# Substitutions in a Nanobody Directed at a PqqD Family Protein

The target was a PqqD family protein from Arenicella.

Target sequence: MDTSKRYQQAPDCLLEDMDGDLLLYNPATATTLQLNGPSAIIWQLLNEQHSVAEIIAALQEAYPDQAAQIETDVLQAVSDFVAQSVIEVVPPEAVTSG

Starting nanobody, numbered sequentially along the chain: QVKLEESGGGLVQAGRSLRLSCAASEHTSSFSIMGWFRQAPGKERESVAVILSTGSDTSYADSVKGRFTISRDNAKKTLYLQMNSLKPEDTAVYYCAAFYYDRTRSVSWGQGTQVTVSS

Folding the sequences together gives this model.
């Protein structure tokens, strides 16, 4: 996976709490995904402001004793979220002027 | 388990401002990801804003961008939400949330603070 890419949450997706369960709902596809702690964190960070590499680095800084697992988690989560249409890649021209 | 306590809610006129605070009372400051959610009557609890422990990485719901600002002070173990240009549609119970990078732990929620915006 090219970790220099940035993703954003697909339009109208909602992260909701229902009795302690975190549910990600995409009304366009009628998809509901149950998220655990790590995947909910990762999805919230995929808001076009950060590349995948930056998200990995930020989480590794916060949780250094899980650094290897974090890289695996983020790569897997991004792949799963793309497959479920809850995130979209951000075009480089629109956001990568730096 | 961290305990979260919101304060600063109340009744406020549309167009005015309000600042919410969330004090974390246990296992604080090391929490890397915190946020604010809100629940209007008859709706699900929805994300409003999220902030990383570094304080520089934030995310906002589209409905509050440009009006609300999330911030945190790790030394004081406190999360803030500055709410400007309030609208009646912002009326909700506002909850502080602490996320943990741990598959076995649920999100920690505060008890909520009511914000009511009158026209």
């Amino acid at each position: 996976m090219d970790t220099s890419k940035r993703y954003q949450q697909a339009p109208d997706c909602l992260l909701e709490d229902m009795d302690g369960d975190l549910l990600l709902y995409n009304p366009a596809t009628a998809t509901t995904l149950q998220l655990n702690g790590p995947s909910a964190i990762i999805w919230q960070l995929l808001n076009e402001q950060h590349s995948v590499a930056e998200i990995i680095a930020a989480l590794q800084e916060a949780y250094p004793d899980q650094a290897a697992q974090i890289e695996t988690d983020v790569l897997q989560a991004v792949s799963d979220f793309v497959a479920q249409s809850v995130i979209e890649v951000v075009p480089p021209e629109a956001v990568t002027s730096g | 388990q961290v305990k979260l306590e919101e304060s600063g809610g109340g009744l406020v006129q549309a167009g005015r401002s309000l600042r919410l605070s969330c004090a974390a009372s246990e296992h604080t400051s090391s929490f890397s990801i915190m946020g604010w959610f809100r629940q209007a009557p008859g709706k699900e609890r929805e994300s409003v804003a999220v902030i990383l422990s570094t304080g520089s990485d934030t995310s906002y719901a589209d409905s509050v961008k440009g009006r609300f600002t999330i911030s945190r002070d790790n030394a004081k173990k406190t999360l803030y939400l500055q709410m400007n240009s309030l609208k009646p549609e912002d009326t909700a119970v506002y909850y502080c949330a602490a996320f943990y990078y741990d598959r076995t732990r649920s999100v920690s929620w505060g008890q909520g603070t009511q914000v009511t915006v009158s026209s």

All structures and effects described here were predicted by computation, not measured.

## Variant 1

With Leu52 to Met, Asp102 to His and Ser106 to Asn in the binder, the modelled complex seemed about as tightly bound. In CDR2, Met52 kept leucine's contact with target Leu45 but lost Ala58. In CDR3, His102 stayed peripheral, while Asn106 gained a hydrogen bond to the target's Gly20 backbone and contacts with Leu22 and Asn36. These exchanges brought no net gain, so the starting design remained the template, the best design so far.

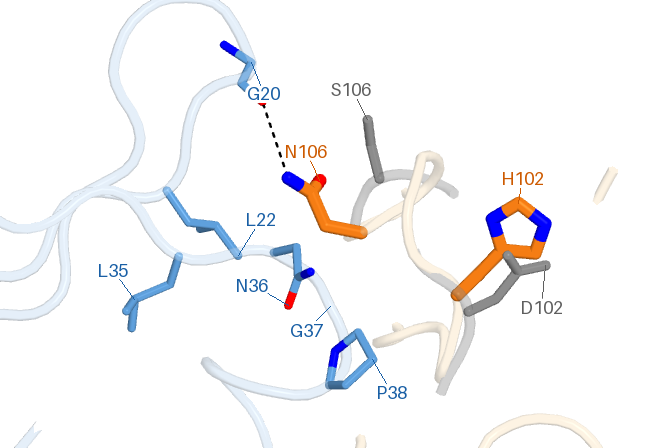
Ser106 to Asn and Asp102 to His near target Gly20, Leu22 and Asn36, with old side chains gray, new ones orange and target residues blue. Throughout, dashed lines are the polar contacts of just the one model drawn; the description keeps to bonds found in a majority of the models.

## Variant 2

When Tyr101 to Val was applied to the binder, predicted binding fell sharply. This CDR3 tyrosine had lain against target Pro38, Ile41, Tyr63 and Ile70 and hydrogen-bonded to Asp73. The variant could not be placed reliably, probably because valine lacked both the reach and the hydroxyl.

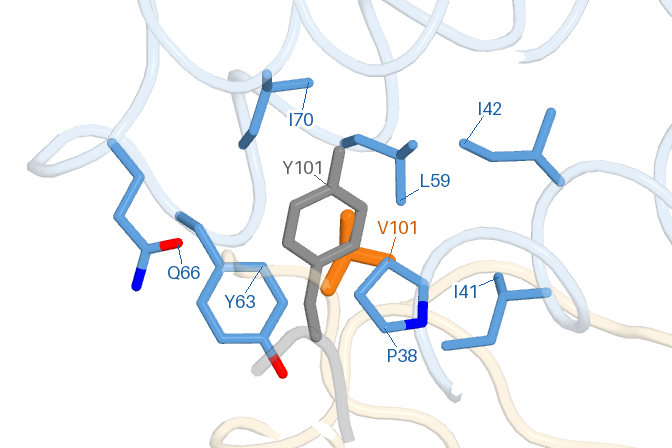
Tyr101 to Val among target Pro38, Ile41, Tyr63 and Ile70.

## Variant 3

The CDR1 substitutions Phe31 to Gly and Ile33 to Val were predicted to enhance binding. Phe31 had made no stable contact, whereas Gly31 grazed target Ala62 and Tyr63. Val33 kept target Ile41 and exchanged Leu45 for packing and a backbone hydrogen bond with Tyr63. Binder framework residues Arg45 and Ser47 also gained backbone bonds to target Asp17 and Leu15. Smaller side chains may have let the nanobody settle better, and both entered the template.

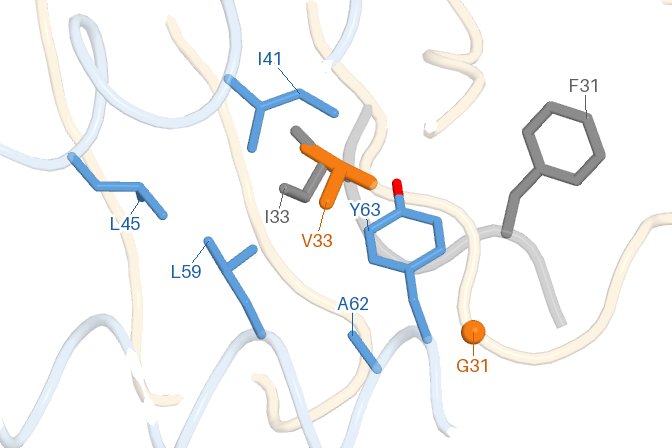
Ile33 to Val and Phe31 to Gly near target Ile41, Leu45 and Tyr63.

## Variant 4

With Leu52 to Phe, Phe99 to Val and Tyr101 to Arg, the modelled complex seemed far more loosely bound. The original residues had touched the target's helices, including Leu45, Ile41 and Pro38, but the variant had no dependable placement. Losing Tyr101 was a plausible cause, given variant 2, although the other substitutions could have contributed.

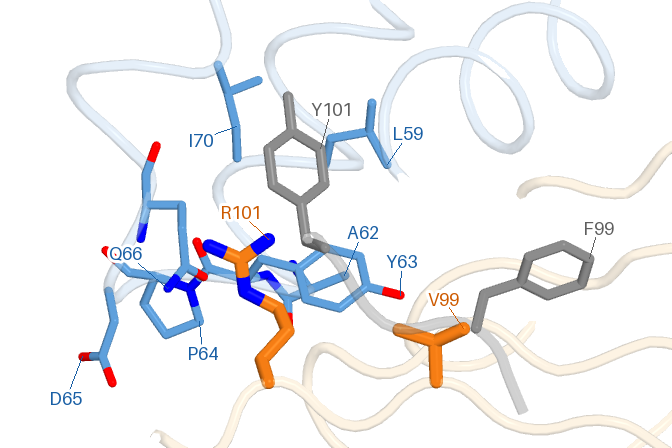
Tyr101 to Arg and Phe99 to Val, laid onto the template's pose, near target Tyr63, Gln66 and Ile70.

## Variant 5

When Val33 to Arg, Asp57 to Ser and Tyr100 to Phe were applied, predicted binding dropped steeply. Val33 had rested on target Ile41 and Tyr63, and Asp57 on target His50, while Tyr100 made only glancing contact. No trustworthy arrangement emerged. A long, charged arginine may have suited valine's hydrophobic site poorly, but its effect was not isolated.

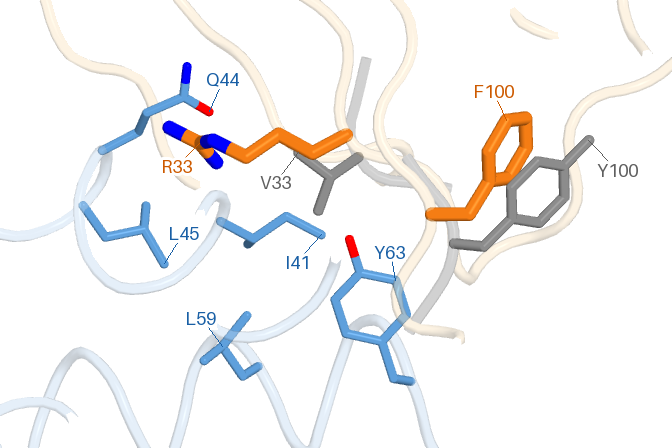
Val33 to Arg and Tyr100 to Phe near target Ile41, Gln44 and Tyr63.

## Variant 6

For Ser53 to Pro, Asp57 to Leu and Ser106 to Pro, the prediction was stronger binding. In CDR2, Pro53 packed against target Ala62 and Tyr63, where serine had only brushed Ala62, and Leu57 reached target Ala58 as well as His50. Pro106 gave up target Leu22, and the framework bonds gained in variant 3 disappeared. Added nonpolar contact plausibly outweighed these losses. All three substitutions were carried forward.

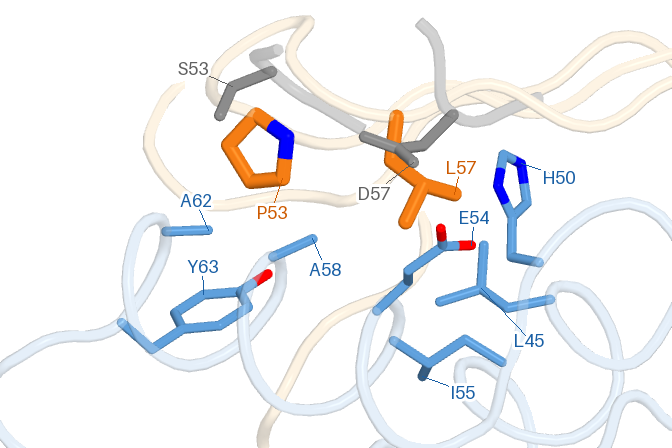
Asp57 to Leu and Ser53 to Pro beside target His50, Ala58, Ala62 and Tyr63.

## Variant 7

With Pro53 to Arg and Tyr101 to Phe, the modelled complex seemed more loosely bound. Arg53 kept target Tyr63 but lost Ala62. Phe101 still lay among hydrophobic residues but, lacking a hydroxyl, could not bond to target Asp73. Either loss could have explained the decline.

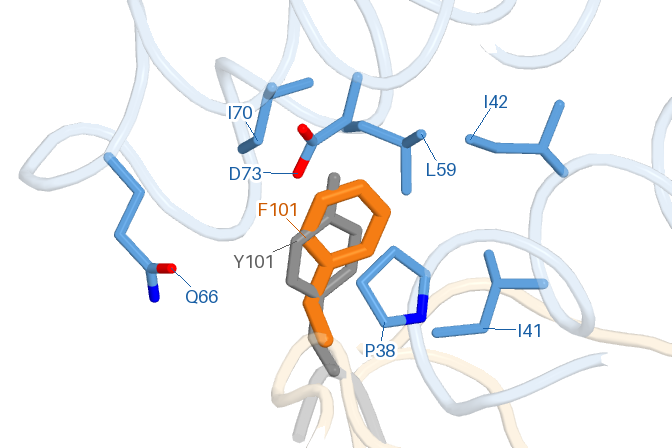
Tyr101 to Phe among target Pro38, Ile41, Ile70 and Asp73.

## Variant 8

When Gly31 to Met and Tyr100 to Val were applied, predicted binding stayed roughly flat. Met31 preserved the hydrogen bond that Gly31 by then made to target Tyr63, and Val100, like tyrosine, only skimmed target Gly37, Pro38 and Ile41. A backbone bond and a marginal contact presumably demanded little of either side chain. The template was unchanged.

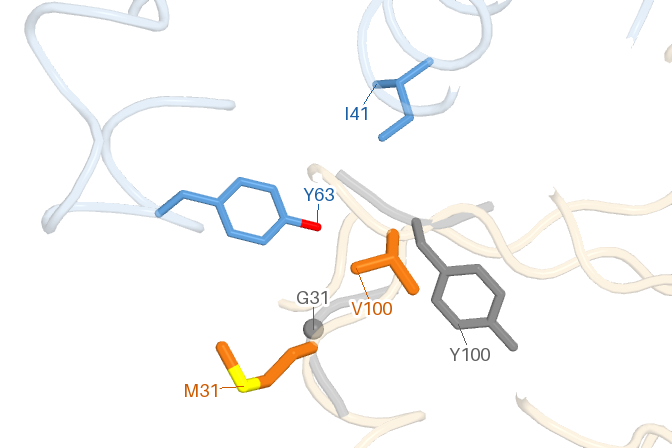
Tyr100 to Val and Gly31 to Met near target Ile41 and Tyr63.

## Variant 9

Val33 to Pro and Leu57 to Pro were predicted to reduce binding. Both positions kept their contacts, with Pro33 adding target Tyr63 and Pro57 adding target Leu45, so local packing did not explain the result. Proline restricts the backbone and may have strained the loops; binder Gly31 lost its bond to target Tyr63.

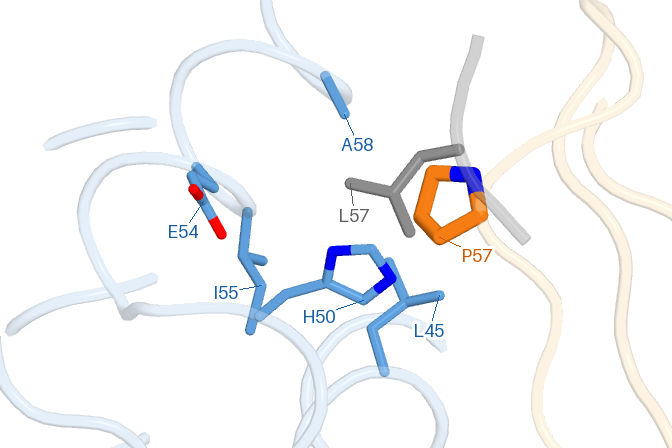
Leu57 to Pro beside target Leu45, His50 and Ala58.

## Variant 10

With Phe99 to Leu alone, the modelled complex seemed more tightly bound. This CDR3 phenylalanine had touched target Leu15, Leu22, Ala40, Ile41 and Gln44, whereas leucine touched only Ile41. The contacts did not explain the gain, although a smaller, more flexible hydrophobic group may have fitted with less crowding. Leu99 joined the template.

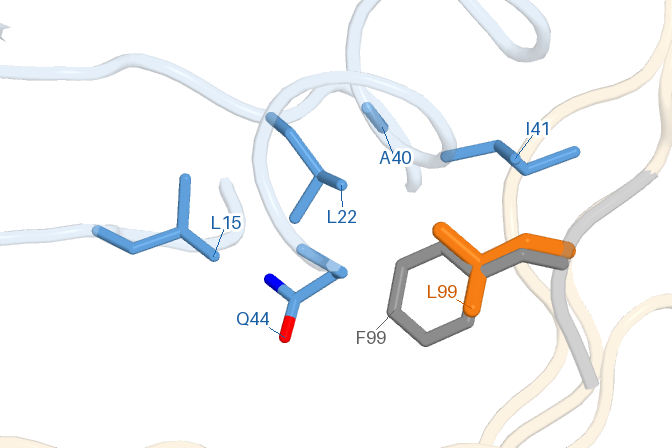
Phe99 to Leu near target Leu15, Leu22, Ile41 and Gln44.

## Variant 11

When Leu52 to Glu and Thr54 to Ala were applied, predicted binding went far down. Leu52 had packed against target Leu45, Ala58 and Leu59, but glutamate hardly touched the surface. Ala54 lost threonine's contacts with target Glu61 and Ala62. Charge at a hydrophobic patch and a shortened neighbour could each have loosened CDR2.

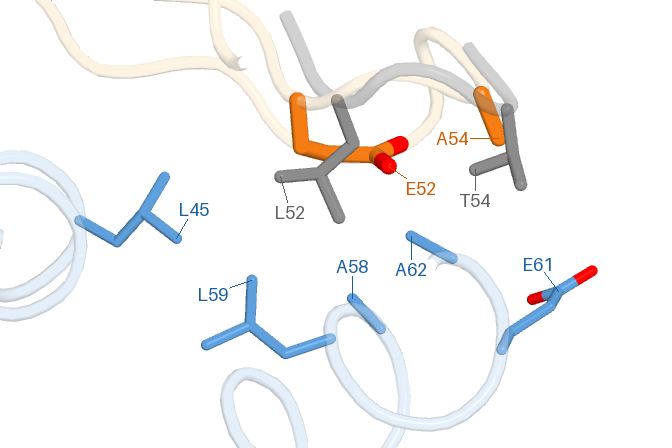
Leu52 to Glu and Thr54 to Ala near target Leu45, Ala58, Leu59 and Glu61.

## Variant 12

For Pro53 to Lys and Thr58 to Asp, the prediction was much weaker binding. Lys53 retained target Ala62 and Tyr63 and added a hydrogen bond to the Ala62 backbone, while Asp58 kept a backbone bond to target His50. These contacts offered no explanation; lost proline rigidity or the new charges may have mattered.

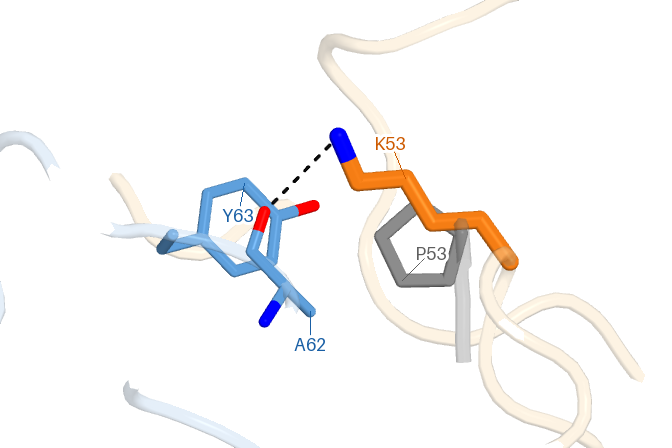
Pro53 to Lys beside target Ala62 and Tyr63.

## Variant 13

With Arg103 to His, the modelled complex seemed about as tightly bound. This CDR3 position traded contact with target Pro38 for nearby Asn36, suggesting that arginine's length and charge were dispensable. The template kept Arg103.

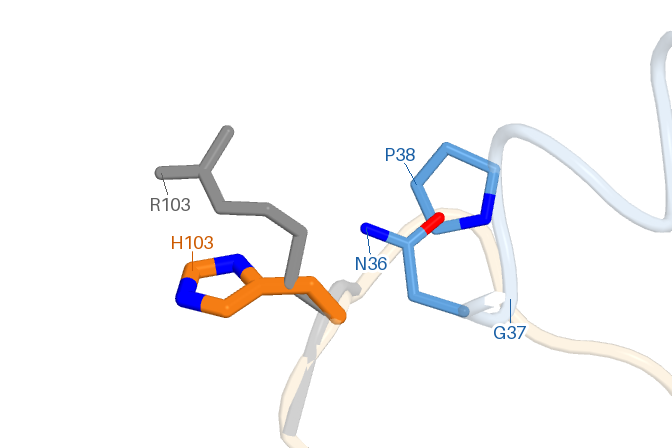
Arg103 to His near target Asn36, Gly37 and Pro38.

## Variant 14

When Leu52 to His and Pro106 to Val were applied, predicted binding fell greatly. The binder shifted, and His52 met target Gln44 instead of Leu45, Ala58 and Leu59. Val106 lost proline's faint contact with target Gly20. A polar ring at the hydrophobic patch seemed the likelier cause, echoing variant 11, though neither substitution was tested alone.

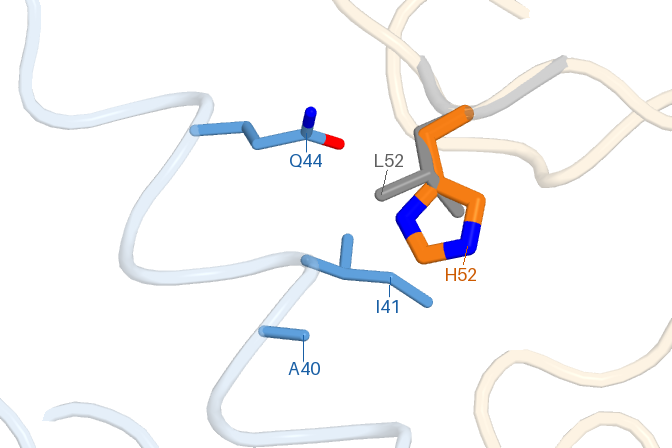
Leu52 to His, with the template laid onto the variant's pose, near target Ala40, Ile41 and Gln44.

## Variant 15

Val33 to Tyr, Pro53 to Met and Val107 to Asn were predicted to reduce binding severely. Tyr33 touched target Tyr63 as well as Ile41, but Met53 only grazed proline's former partners, and Asn107 lost valine's contact with target Leu22. The binder moved, perhaps through added bulk in CDR1 and poorer nonpolar packing elsewhere.

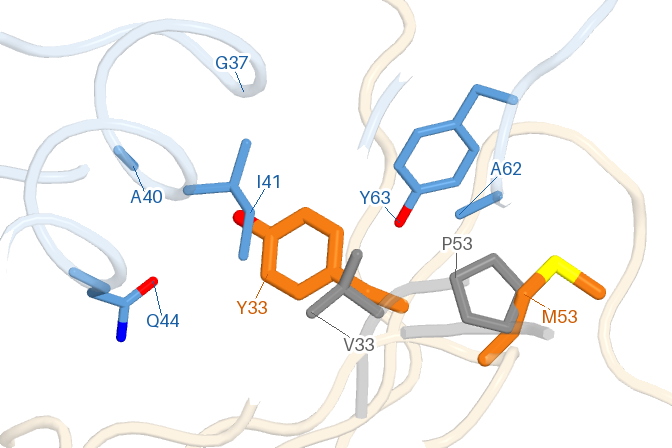
Val33 to Tyr and Pro53 to Met near target Ile41, Ala62 and Tyr63.

## Variant 16

With Ser32 to Arg and Leu99 to Tyr, the modelled complex seemed more loosely bound. Arg32, like serine, scarcely met target Tyr63. Tyr99 kept target Ile41 and added a hydrogen bond to Gln44, but binder Gly31 lost its backbone bond. The decline was consistent with crowding by a ring at position 99, although Arg32 could have contributed.

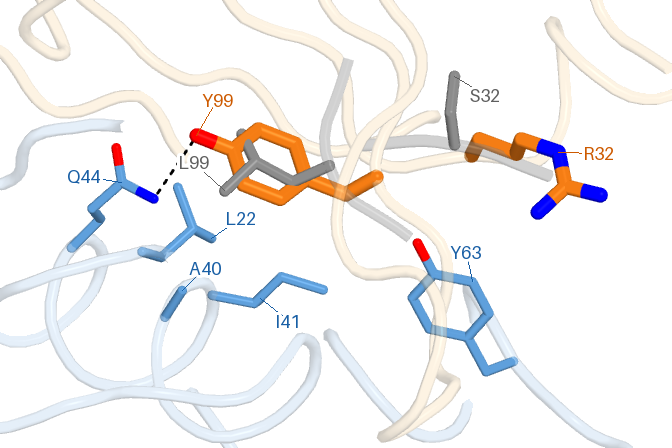
Leu99 to Tyr and Ser32 to Arg near target Ile41, Gln44 and Tyr63.

## Variant 17

When Asp102 to Val was applied, predicted binding stayed essentially level. Aspartate had only brushed target Gly37 and Pro38, and valine made no lasting contact, so there was apparently little to lose. The substitution was not retained.

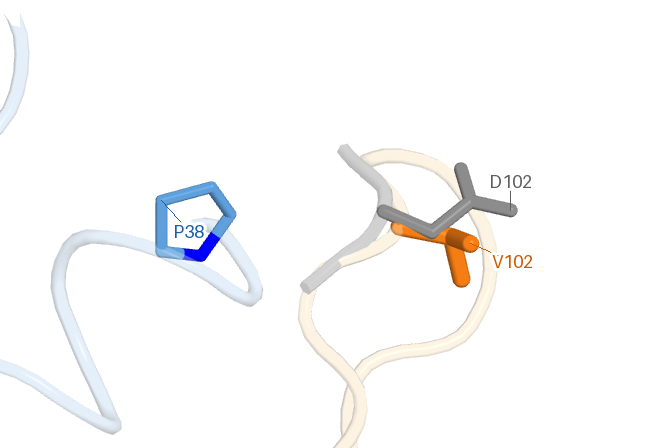
Asp102 to Val near target Pro38.

## The Final Design and the Target's Preferences

Variant 10 was the best design overall, carrying Phe31 to Gly, Ile33 to Val, Ser53 to Pro, Asp57 to Leu, Phe99 to Leu and Ser106 to Pro. It was predicted to bind far better than the starting nanobody, with a confidently modelled interface.

Final sequence: QVKLEESGGGLVQAGRSLRLSCAASEHTSSGSVMGWFRQAPGKERESVAVILPTGSLTSYADSVKGRFTISRDNAKKTLYLQMNSLKPEDTAVYYCAALYYDRTRPVSWGQGTQVTVSS

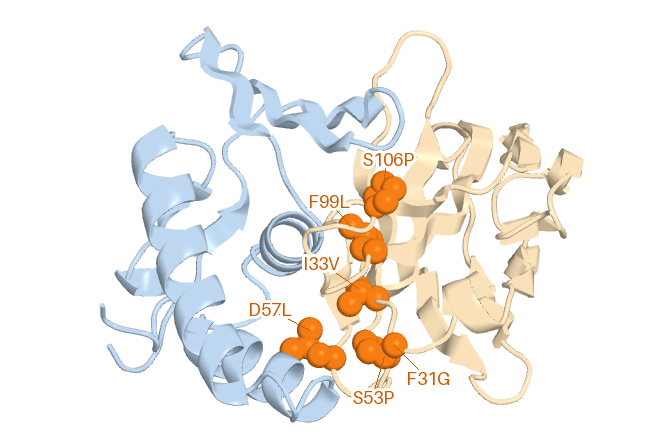
The final complex, with the target pale blue, the binder pale orange and side chains differing from the start as orange spheres.

The predictions favored a binder that covered the target's hydrophobic helical surface with compact side chains and one aromatic anchor. That anchor was Tyr101, whose ring lay among target Pro38, Ile41, Tyr63 and Ile70 while its hydroxyl reached Asp73. Nearby, leucine was preferred to phenylalanine at binder position 99, the only improvement traced to a single substitution.

In CDR2, the favored residues were nonpolar Leu52 against target Leu45, Ala58 and Leu59, rigid Pro53 against Ala62 and Tyr63, and Leu57 against His50 and Ala58. Small hydrophobic Val33 and Val107 covered target Ile41 and Leu22, respectively, and binder Gly31, Ser47, Thr58, Ser59, Tyr60 and Trp109 supplied surrounding hydrogen bonds. Binder positions 100, 102 and 103 tolerated some change without benefit.

Above all, the predictions argued against replacing Tyr101. With less certainty, because the substitutions came in groups, they disfavored polar or charged residues at binder position 52, long side chains at 53, bulk at 33, and prolines at 33 and 57 together. An extra hydrogen bond or contact did not by itself ensure stronger predicted binding.